The target was an amidase domain-containing protein from Peribacillus.

Target sequence: SRNSFQYQSQNNDCTNFVSQILFAGGKSKKKPSPVPASTSNTKYWYSYMNNDGKVPTFKKSTSWINVSDFYAFWSKTQSTKASTSKKTLISYAKVGDVIQFKKDSATRYSHSMFVYEKSDGTLYLSGHTSNYLKKNFKNIDKKWVKYRVIKF

Starting nanobody, numbered sequentially along the chain: QVQLVESGGGSVQAGGSLRLSCAASGVIGKIISMGWFRQAPGKQREFVAAIDWLDGGTYYADSVKGRFTITRDNAKNTMYLQMDSLKPEDTAVYYCNAFIVRGGRRLYDYWGQGTQVTVSS

A model of the two together, with the target as the first chain:
Amino acid sequence: SRNSFQYQSQNNDCTNFVSQILFAGGKSKKKPSPVPASTSNTKYWYSYMNNDGKVPTFKKSTSWINVSDFYAFWSKTQSTKASTSKKTLISYAKVGDVIQFKKDSATRYSHSMFVYEKSDGTLYLSGHTSNYLKKNFKNIDKKWVKYRVIKF
Amino acid sequence: QVQLVESGGGSVQAGGSLRLSCAASGVIGKIISMGWFRQAPGKQREFVAAIDWLDGGTYYADSVKGRFTITRDNAKNTMYLQMDSLKPEDTAVYYCNAFIVRGGRRLYDYWGQGTQVTVSS
Repeated sequence: SRNSFQYQSQNNDCTNFVSQILFAGGKSKKKPSPVPASTSNTKYWYSYMNNDGKVPTFKKSTSWINVSDFYAFWSKTQSTKASTSKKTLISYAKVGDVIQFKKDSATRYSHSMFVYEKSDGTLYLSGHTSNYLKKNFKNIDKKWVKYRVIKF
Repeated sequence: QVQLVESGGGSVQAGGSLRLSCAASGVIGKIISMGWFRQAPGKQREFVAAIDWLDGGTYYADSVKGRFTITRDNAKNTMYLQMDSLKPEDTAVYYCNAFIVRGGRRLYDYWGQGTQVTVSS
């Protein structure tokens, strides 16, 4: 679900990973006051661990974990470019940027990856659970047909 | 320099338990996540479990869900893998992995040398 902050979907896992990288790299959270357990309002971007009980709980905006809401938050301040051309986006992107992916029949982008390295005329992309398999952007699965870069 | 050191491997009979540890030292920057991968002879390295360093979220391969539990101690830069109900198919070299961000937005992955887990029937 787009409004879920749970780590149940592969898409949420990949966007959560990217958000953590951006935060660790210096991007600031944007939160309401008081901070709700979650919100789908894409003017916010936050993740907090609440450890005031036996079991840790988390407060996360949907923009932290969801592909579409991440884009809605960050595209307000960051340059973006969408294309069906890998060449166009390889030229545009740099290490530290984020790429999102859309399937042929889909109405929404559903995957996020981090630009880990730019070399040899391509981009190498990183995800959470396949880190030893650096994904060469030129060799990604053919099901992905449209891409967008969010610059950081 | 960053080093990941695994410990706790060994031999156990099926149904038994082991606890692996991975300590990260020499860290420059911020740990994003740590995780475990494993490789059995003649097979590709496969994902086992991971834990996000910021929020403690956990992820498991389907083959280990309900049997393995990953935890962390942020103060010691150490993660643990509690492996219960072990099966012979869990036999592998287990590798610690860490993602670390440093120098702004540069992401680095680090790997330990591995620890052998052997589960006999």

All structures and changes in binding described here were computed, and none was measured.

The first design, D55W+F99H, was disfavored by the calculation relative to the starting nanobody, which remained the template. In CDR2, D55 had formed a salt bridge with target K60 and a hydrogen bond with target Y7. Tryptophan gave these up to lie across target Q20, F23, S47, Y48, M49 and F58. In CDR3, residue 99 left target F17 for Y132, and the binder shifted. Either mutation could have been responsible.

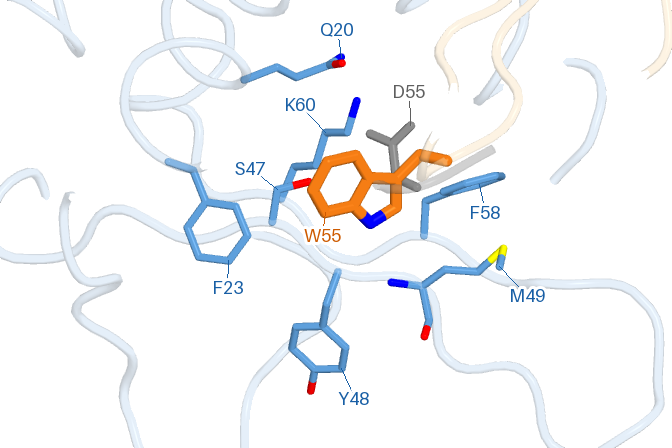
D55W beside target F23, M49, F58 and K60, with the old side chain in gray, the new one in orange and target residues in blue. Throughout, dashed lines are the polar contacts of just the one model drawn; the discussion ignores those that don't recur across predictions.

D55Q+G56A left predicted affinity about the same. Glutamine traded the aspartate's contacts with target Y7, F58 and K60 for a hydrogen bond to target S47, while the alanine only grazed target F58. The salt bridge therefore seemed dispensable, at least in this pairing. Neither mutation was kept.

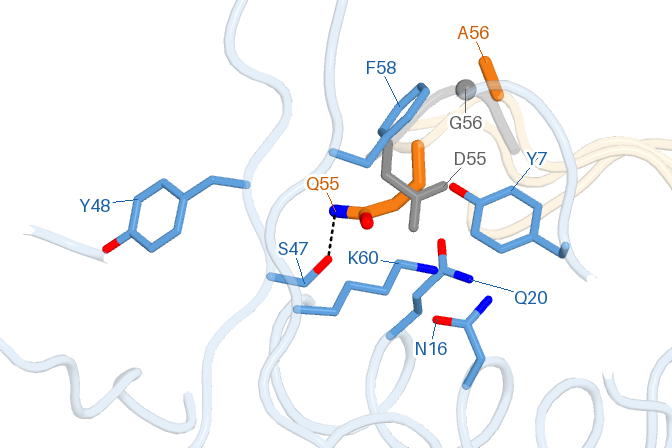
D55Q+G56A near target Y7, S47, F58 and K60.

N97R also made no appreciable difference to predicted binding and was set aside. The asparagine, at the base of CDR3, had no stable partner on the target, and even the much longer arginine only just reached target Y132, suggesting a peripheral position.

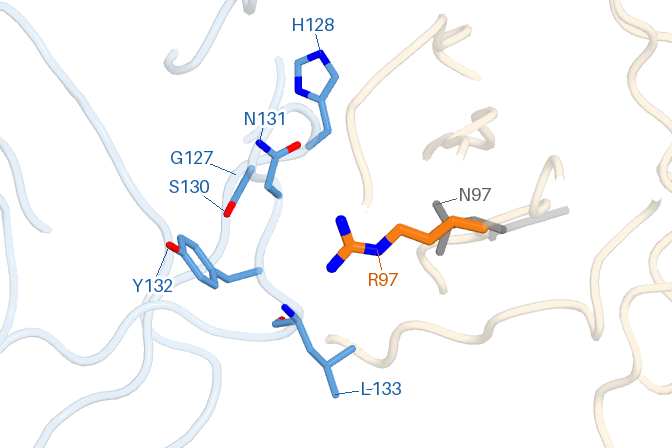
N97R with the target loop from G127 to L133.

With K30I, in CDR1, predicted binding was weaker. Both side chains rested against target A24, so the added hydrophobicity found no new partner. Elsewhere, binder Y59 lost its hydrogen bond to target N16, while binder D55 gained bonds to target N16 and Q20. These changes did not clearly explain the result, and the lysine stayed.

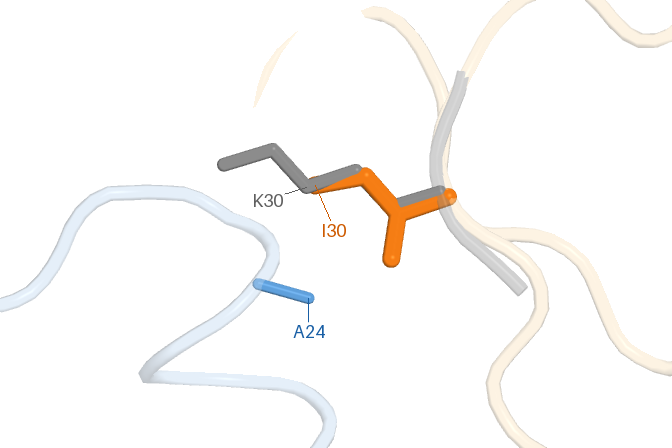
K30I next to target A24.

The calculation was indifferent to G57S in CDR2. Glycine had brushed target Y7, and serine made similarly faint contact with target N16 and K60. Its hydroxyl found no steady hydrogen bond across the interface, and the template was unchanged.

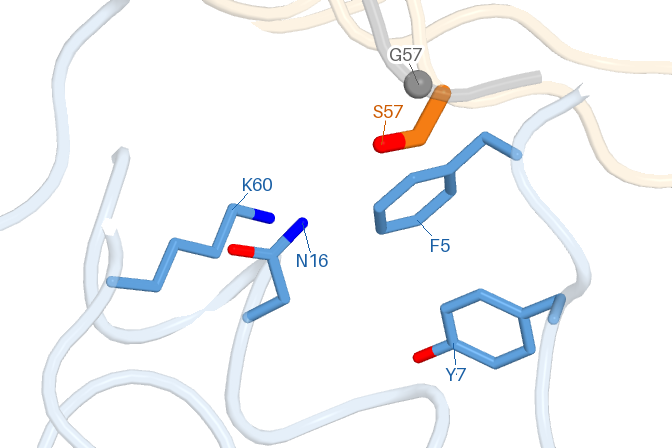
G57S near target F5, Y7, N16 and K60.

Predicted affinity held level with L54F, which was not adopted. This CDR2 leucine had packed against target Q20, F23 and W64, whereas phenylalanine lay against target F23 and S47. Either hydrophobic side chain apparently served to cover F23.

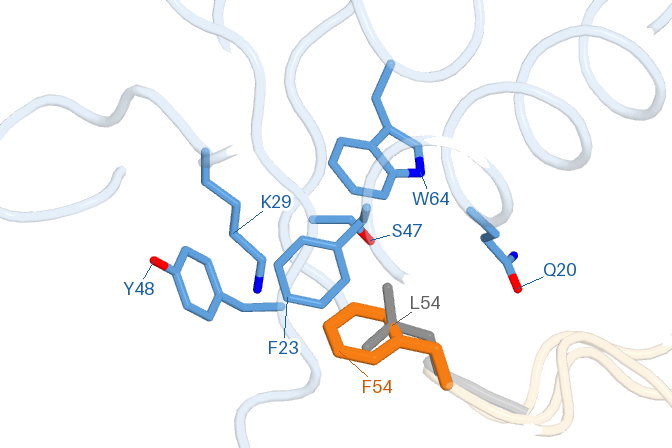
L54F among target Q20, F23, S47 and W64.

I32V increased predicted affinity. Shorter by a methylene, the CDR1 valine kept its packing against Q20 and I21 on the target helix but no longer reached F17. Binder D55 gained hydrogen bonds to target Q20 and S47, while binder R105 lost its packing against target F152. The smaller side chain may have let neighboring CDR2 settle more comfortably. This design became the template.

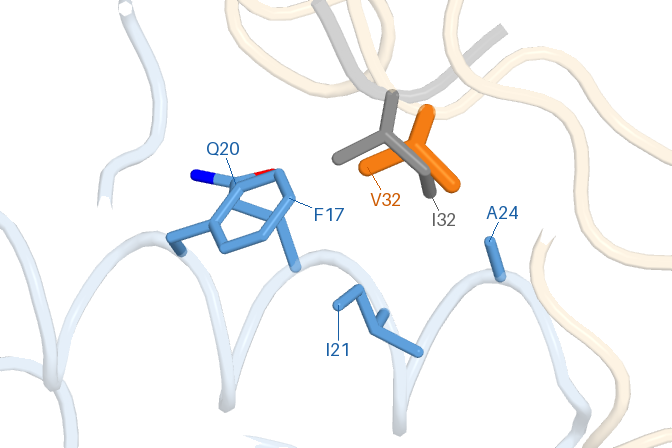
I32V against target F17, Q20, I21 and A24.

On that template, L54F+G56P weakened predicted binding and was dropped. Residue 54 moved from target F23 and W64 to A24, and the proline packed against target M49, P56 and F58. Between them, binder D55 lost its hydrogen bond to target Q20 and its contact with F58. Since L54F alone had been neutral earlier, a plausible cause was proline restricting a turn that glycine had left flexible.

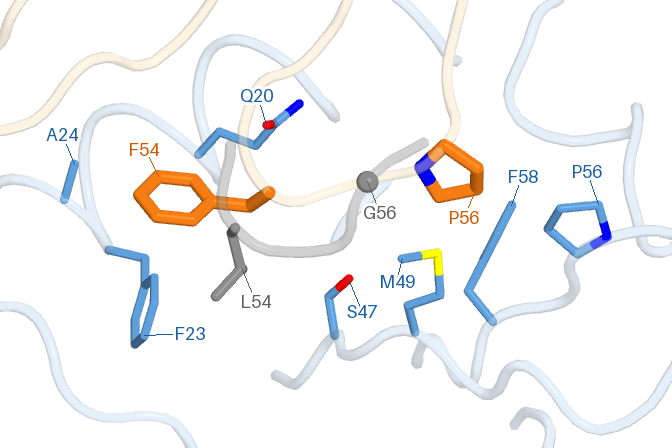
L54F+G56P with target F23, A24, M49, P56 and F58.

The CDR3 pair L107I+D109E was strongly disfavored by the calculation. Isoleucine touched the same target residues as leucine: I21, F114 and Y116. Glutamate skimmed target Y116, where aspartate had made no lasting contact, and binder R105 even gained a salt bridge to target D97. The contacts did not account for so large a penalty, and both original residues were retained.

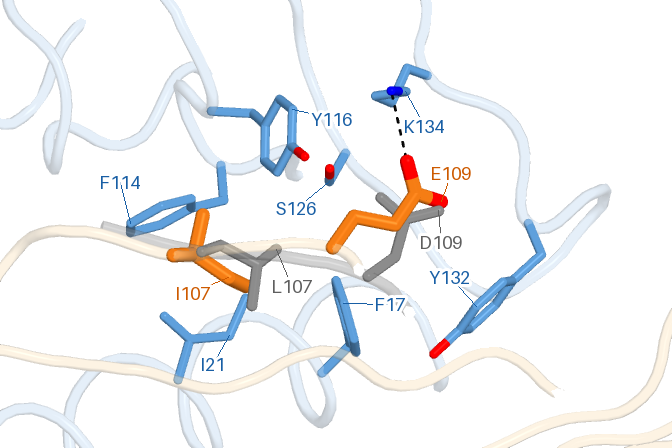
L107I+D109E beside target I21, F114, Y116 and K134.

Predicted affinity decreased sharply with V32M+D52L, leaving the template as it was. Methionine kept the valine's partners and added target A24. In CDR2, leucine packed against target F17 and Q20 but could not replace the aspartate's hydrogen bond to N16. The binder shifted, and its D55 lost the bond to target S47. Crowding at position 32, lost polarity at 52, or both could have been to blame.

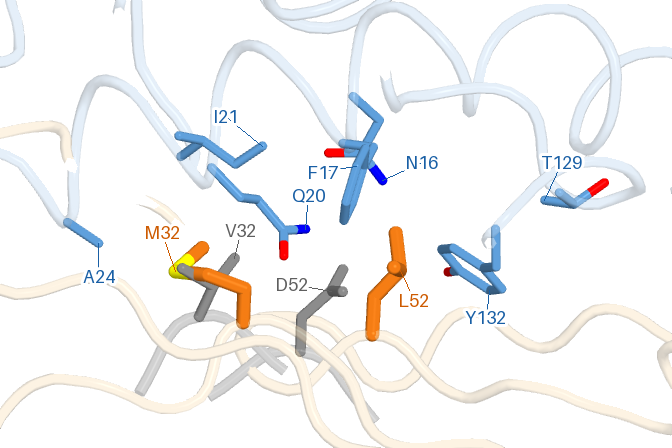
V32M+D52L along target N16, F17, Q20, I21 and A24.

L54F+Y59K gave stronger predicted binding. Phenylalanine kept contact with target F23 but not W64. At the far end of CDR2, lysine exchanged the tyrosine's hydrogen bond to target N16 for packing against target Y7, D13 and T129, where the acidic D13 may have suited its charge. Binder S33 and F99 also engaged target H128. The earlier neutrality of L54F hinted at a role for Y59K, but that mutation was never tested alone. Both were carried forward.

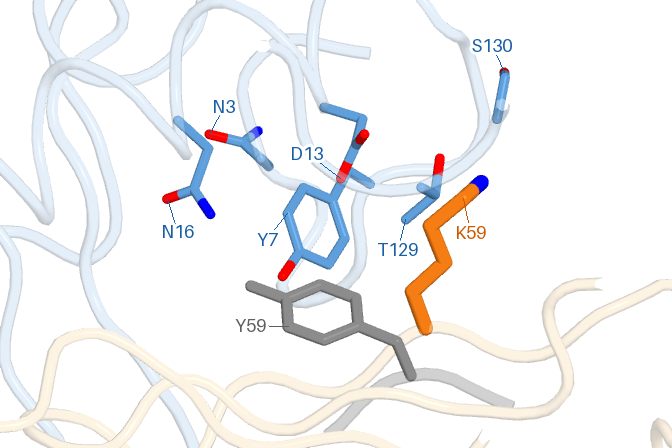
Y59K near target Y7, D13, N16 and T129.

D52K made predicted binding far weaker and was discarded. The aspartate had hydrogen-bonded to target Y7 and N16 and packed against Q20. The variant could not be placed reliably on the target, so its contacts were unknown. Presumably a long, positive side chain fitted poorly where a short hydrogen-bond acceptor had sat.

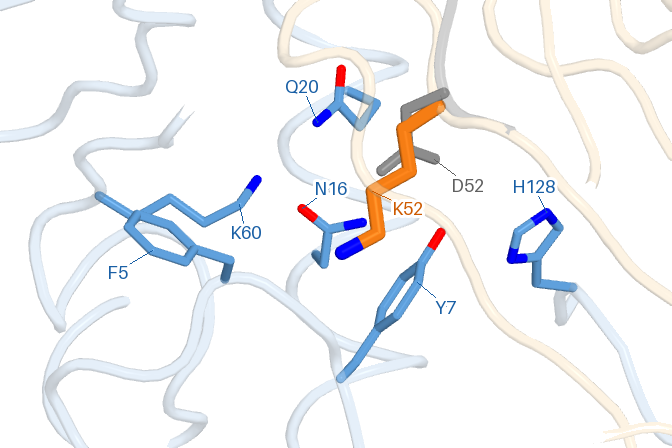
D52K laid onto the template's pose, near target Y7, N16, Q20 and K60.

The calculation favored D52Y+K59M, which became the next template. Tyrosine gave up the aspartate's hydrogen bonds but formed its own with target D13, H128 and the backbone of F17, while packing against N16, F17, Q20 and H128. It thus bridged the target's helix and the adjacent loop, a job suited to a broad ring with a polar tip. Methionine kept the lysine's contacts with target D13 and T129. The framework joined in too, with binder F37 meeting target L133 and binder Q44 bonding to target Y132.

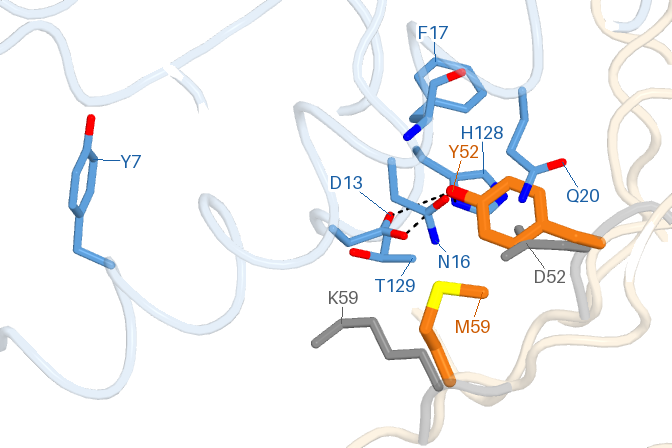
D52Y+K59M among target D13, N16, F17, H128 and T129.

R105K, in CDR3, left predicted affinity essentially unchanged. Lysine preserved the arginine's hydrogen bond to the backbone of target F152 and added packing against target G96, although framework contacts with target N131 and Y132 were lost. Either basic residue appeared adequate, and the template kept arginine.

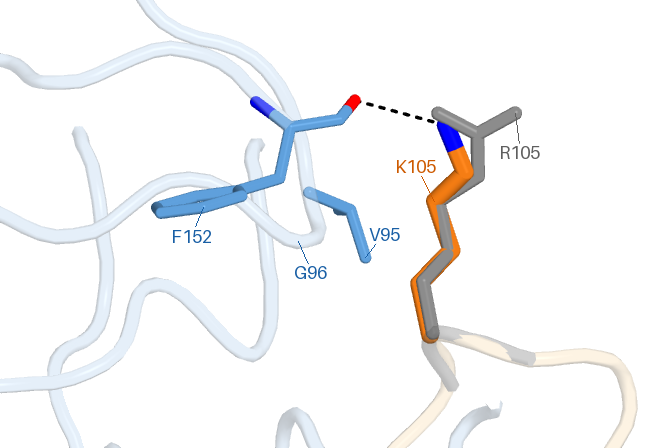
R105K beside target V95, G96 and F152.

Y52N caused a large decrease in predicted affinity. Asparagine made only glancing contact with target N16, Q20 and H128, without the tyrosine's hydrogen bonds. The binder shifted, and its framework let go of target N131 and Y132. This single mutation isolated the importance of Y52, which was retained, and suggested that a small amide could not span the gap between helix and loop.

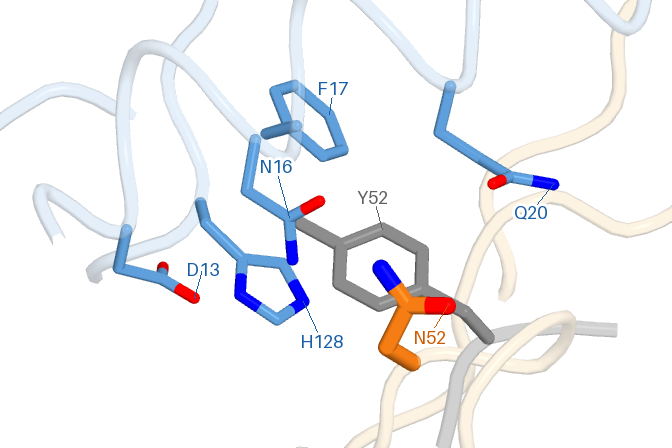
Y52N with target D13, N16, F17, Q20 and H128.

For D55N+F99V, predicted binding was weaker, and neither mutation was kept. Asparagine maintained the hydrogen bonds to target Q20 and S47 but lost the salt bridge to K60. Binder F99 had packed against target F17, H128 and L133, whereas valine scarcely reached target T129 and S130. The binder moved, and its S33 lost the bond to target H128. Because an uncharged residue at 55 had been tolerated before, losing the phenyl ring seemed the likelier cause, though the two were not separated.

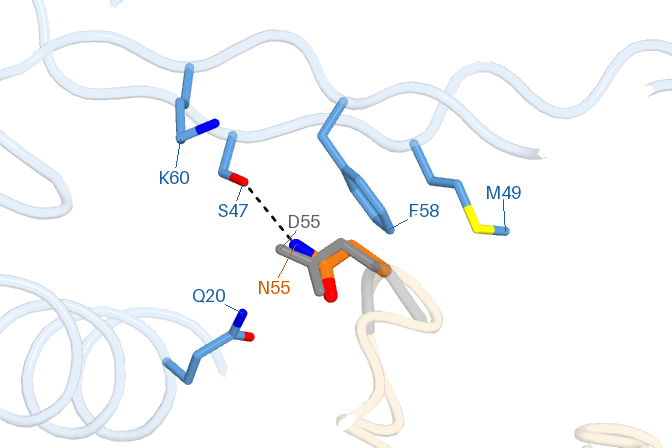
D55N near target Q20, S47, F58 and K60.

The best design overall was I32V+D52Y+L54F+Y59M, with a confidently modelled interface and much stronger predicted binding than the starting nanobody.

Final sequence: QVQLVESGGGSVQAGGSLRLSCAASGVIGKIVSMGWFRQAPGKQREFVAAIYWFDGGTMYADSVKGRFTITRDNAKNTMYLQMDSLKPEDTAVYYCNAFIVRGGRRLYDYWGQGTQVTVSS

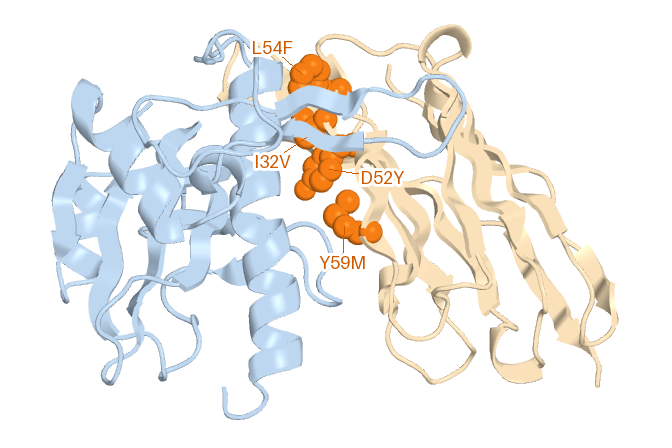
The final complex, with the target in pale blue, the binder in pale orange and the side chains of I32V+D52Y+L54F+Y59M as orange spheres.

Taken together, the predictions favored a binder that joined the target's helix around D13 to I21 with its loop from H128 to L133. The clearest preference was for tyrosine at binder position 52, which both packed and hydrogen-bonded across that junction. Beside it, they favored a small valine at 32, against target Q20 and I21. The best design also kept hydrophobic F99 and L107 over target F17, with binder S33 bonded to target H128 and framework residues F37, Q44, F47 and W111 lining the loop.

There was more latitude around this core. Binder position 54 accepted leucine or phenylalanine against target F23, position 55 aspartate or glutamine near target S47, and position 105 either arginine or lysine at the target's C-terminus. Long, flexible lysine and methionine at 59 each appeared in a favored pair, lying against target D13 and T129.

The predictions argued against lysine or asparagine at binder position 52 and isoleucine at 30. They also disfavored V32M+D52L, L107I+D109E, L54F+G56P and both pairs that replaced F99, although in those designs the cost could not be assigned to a single mutation.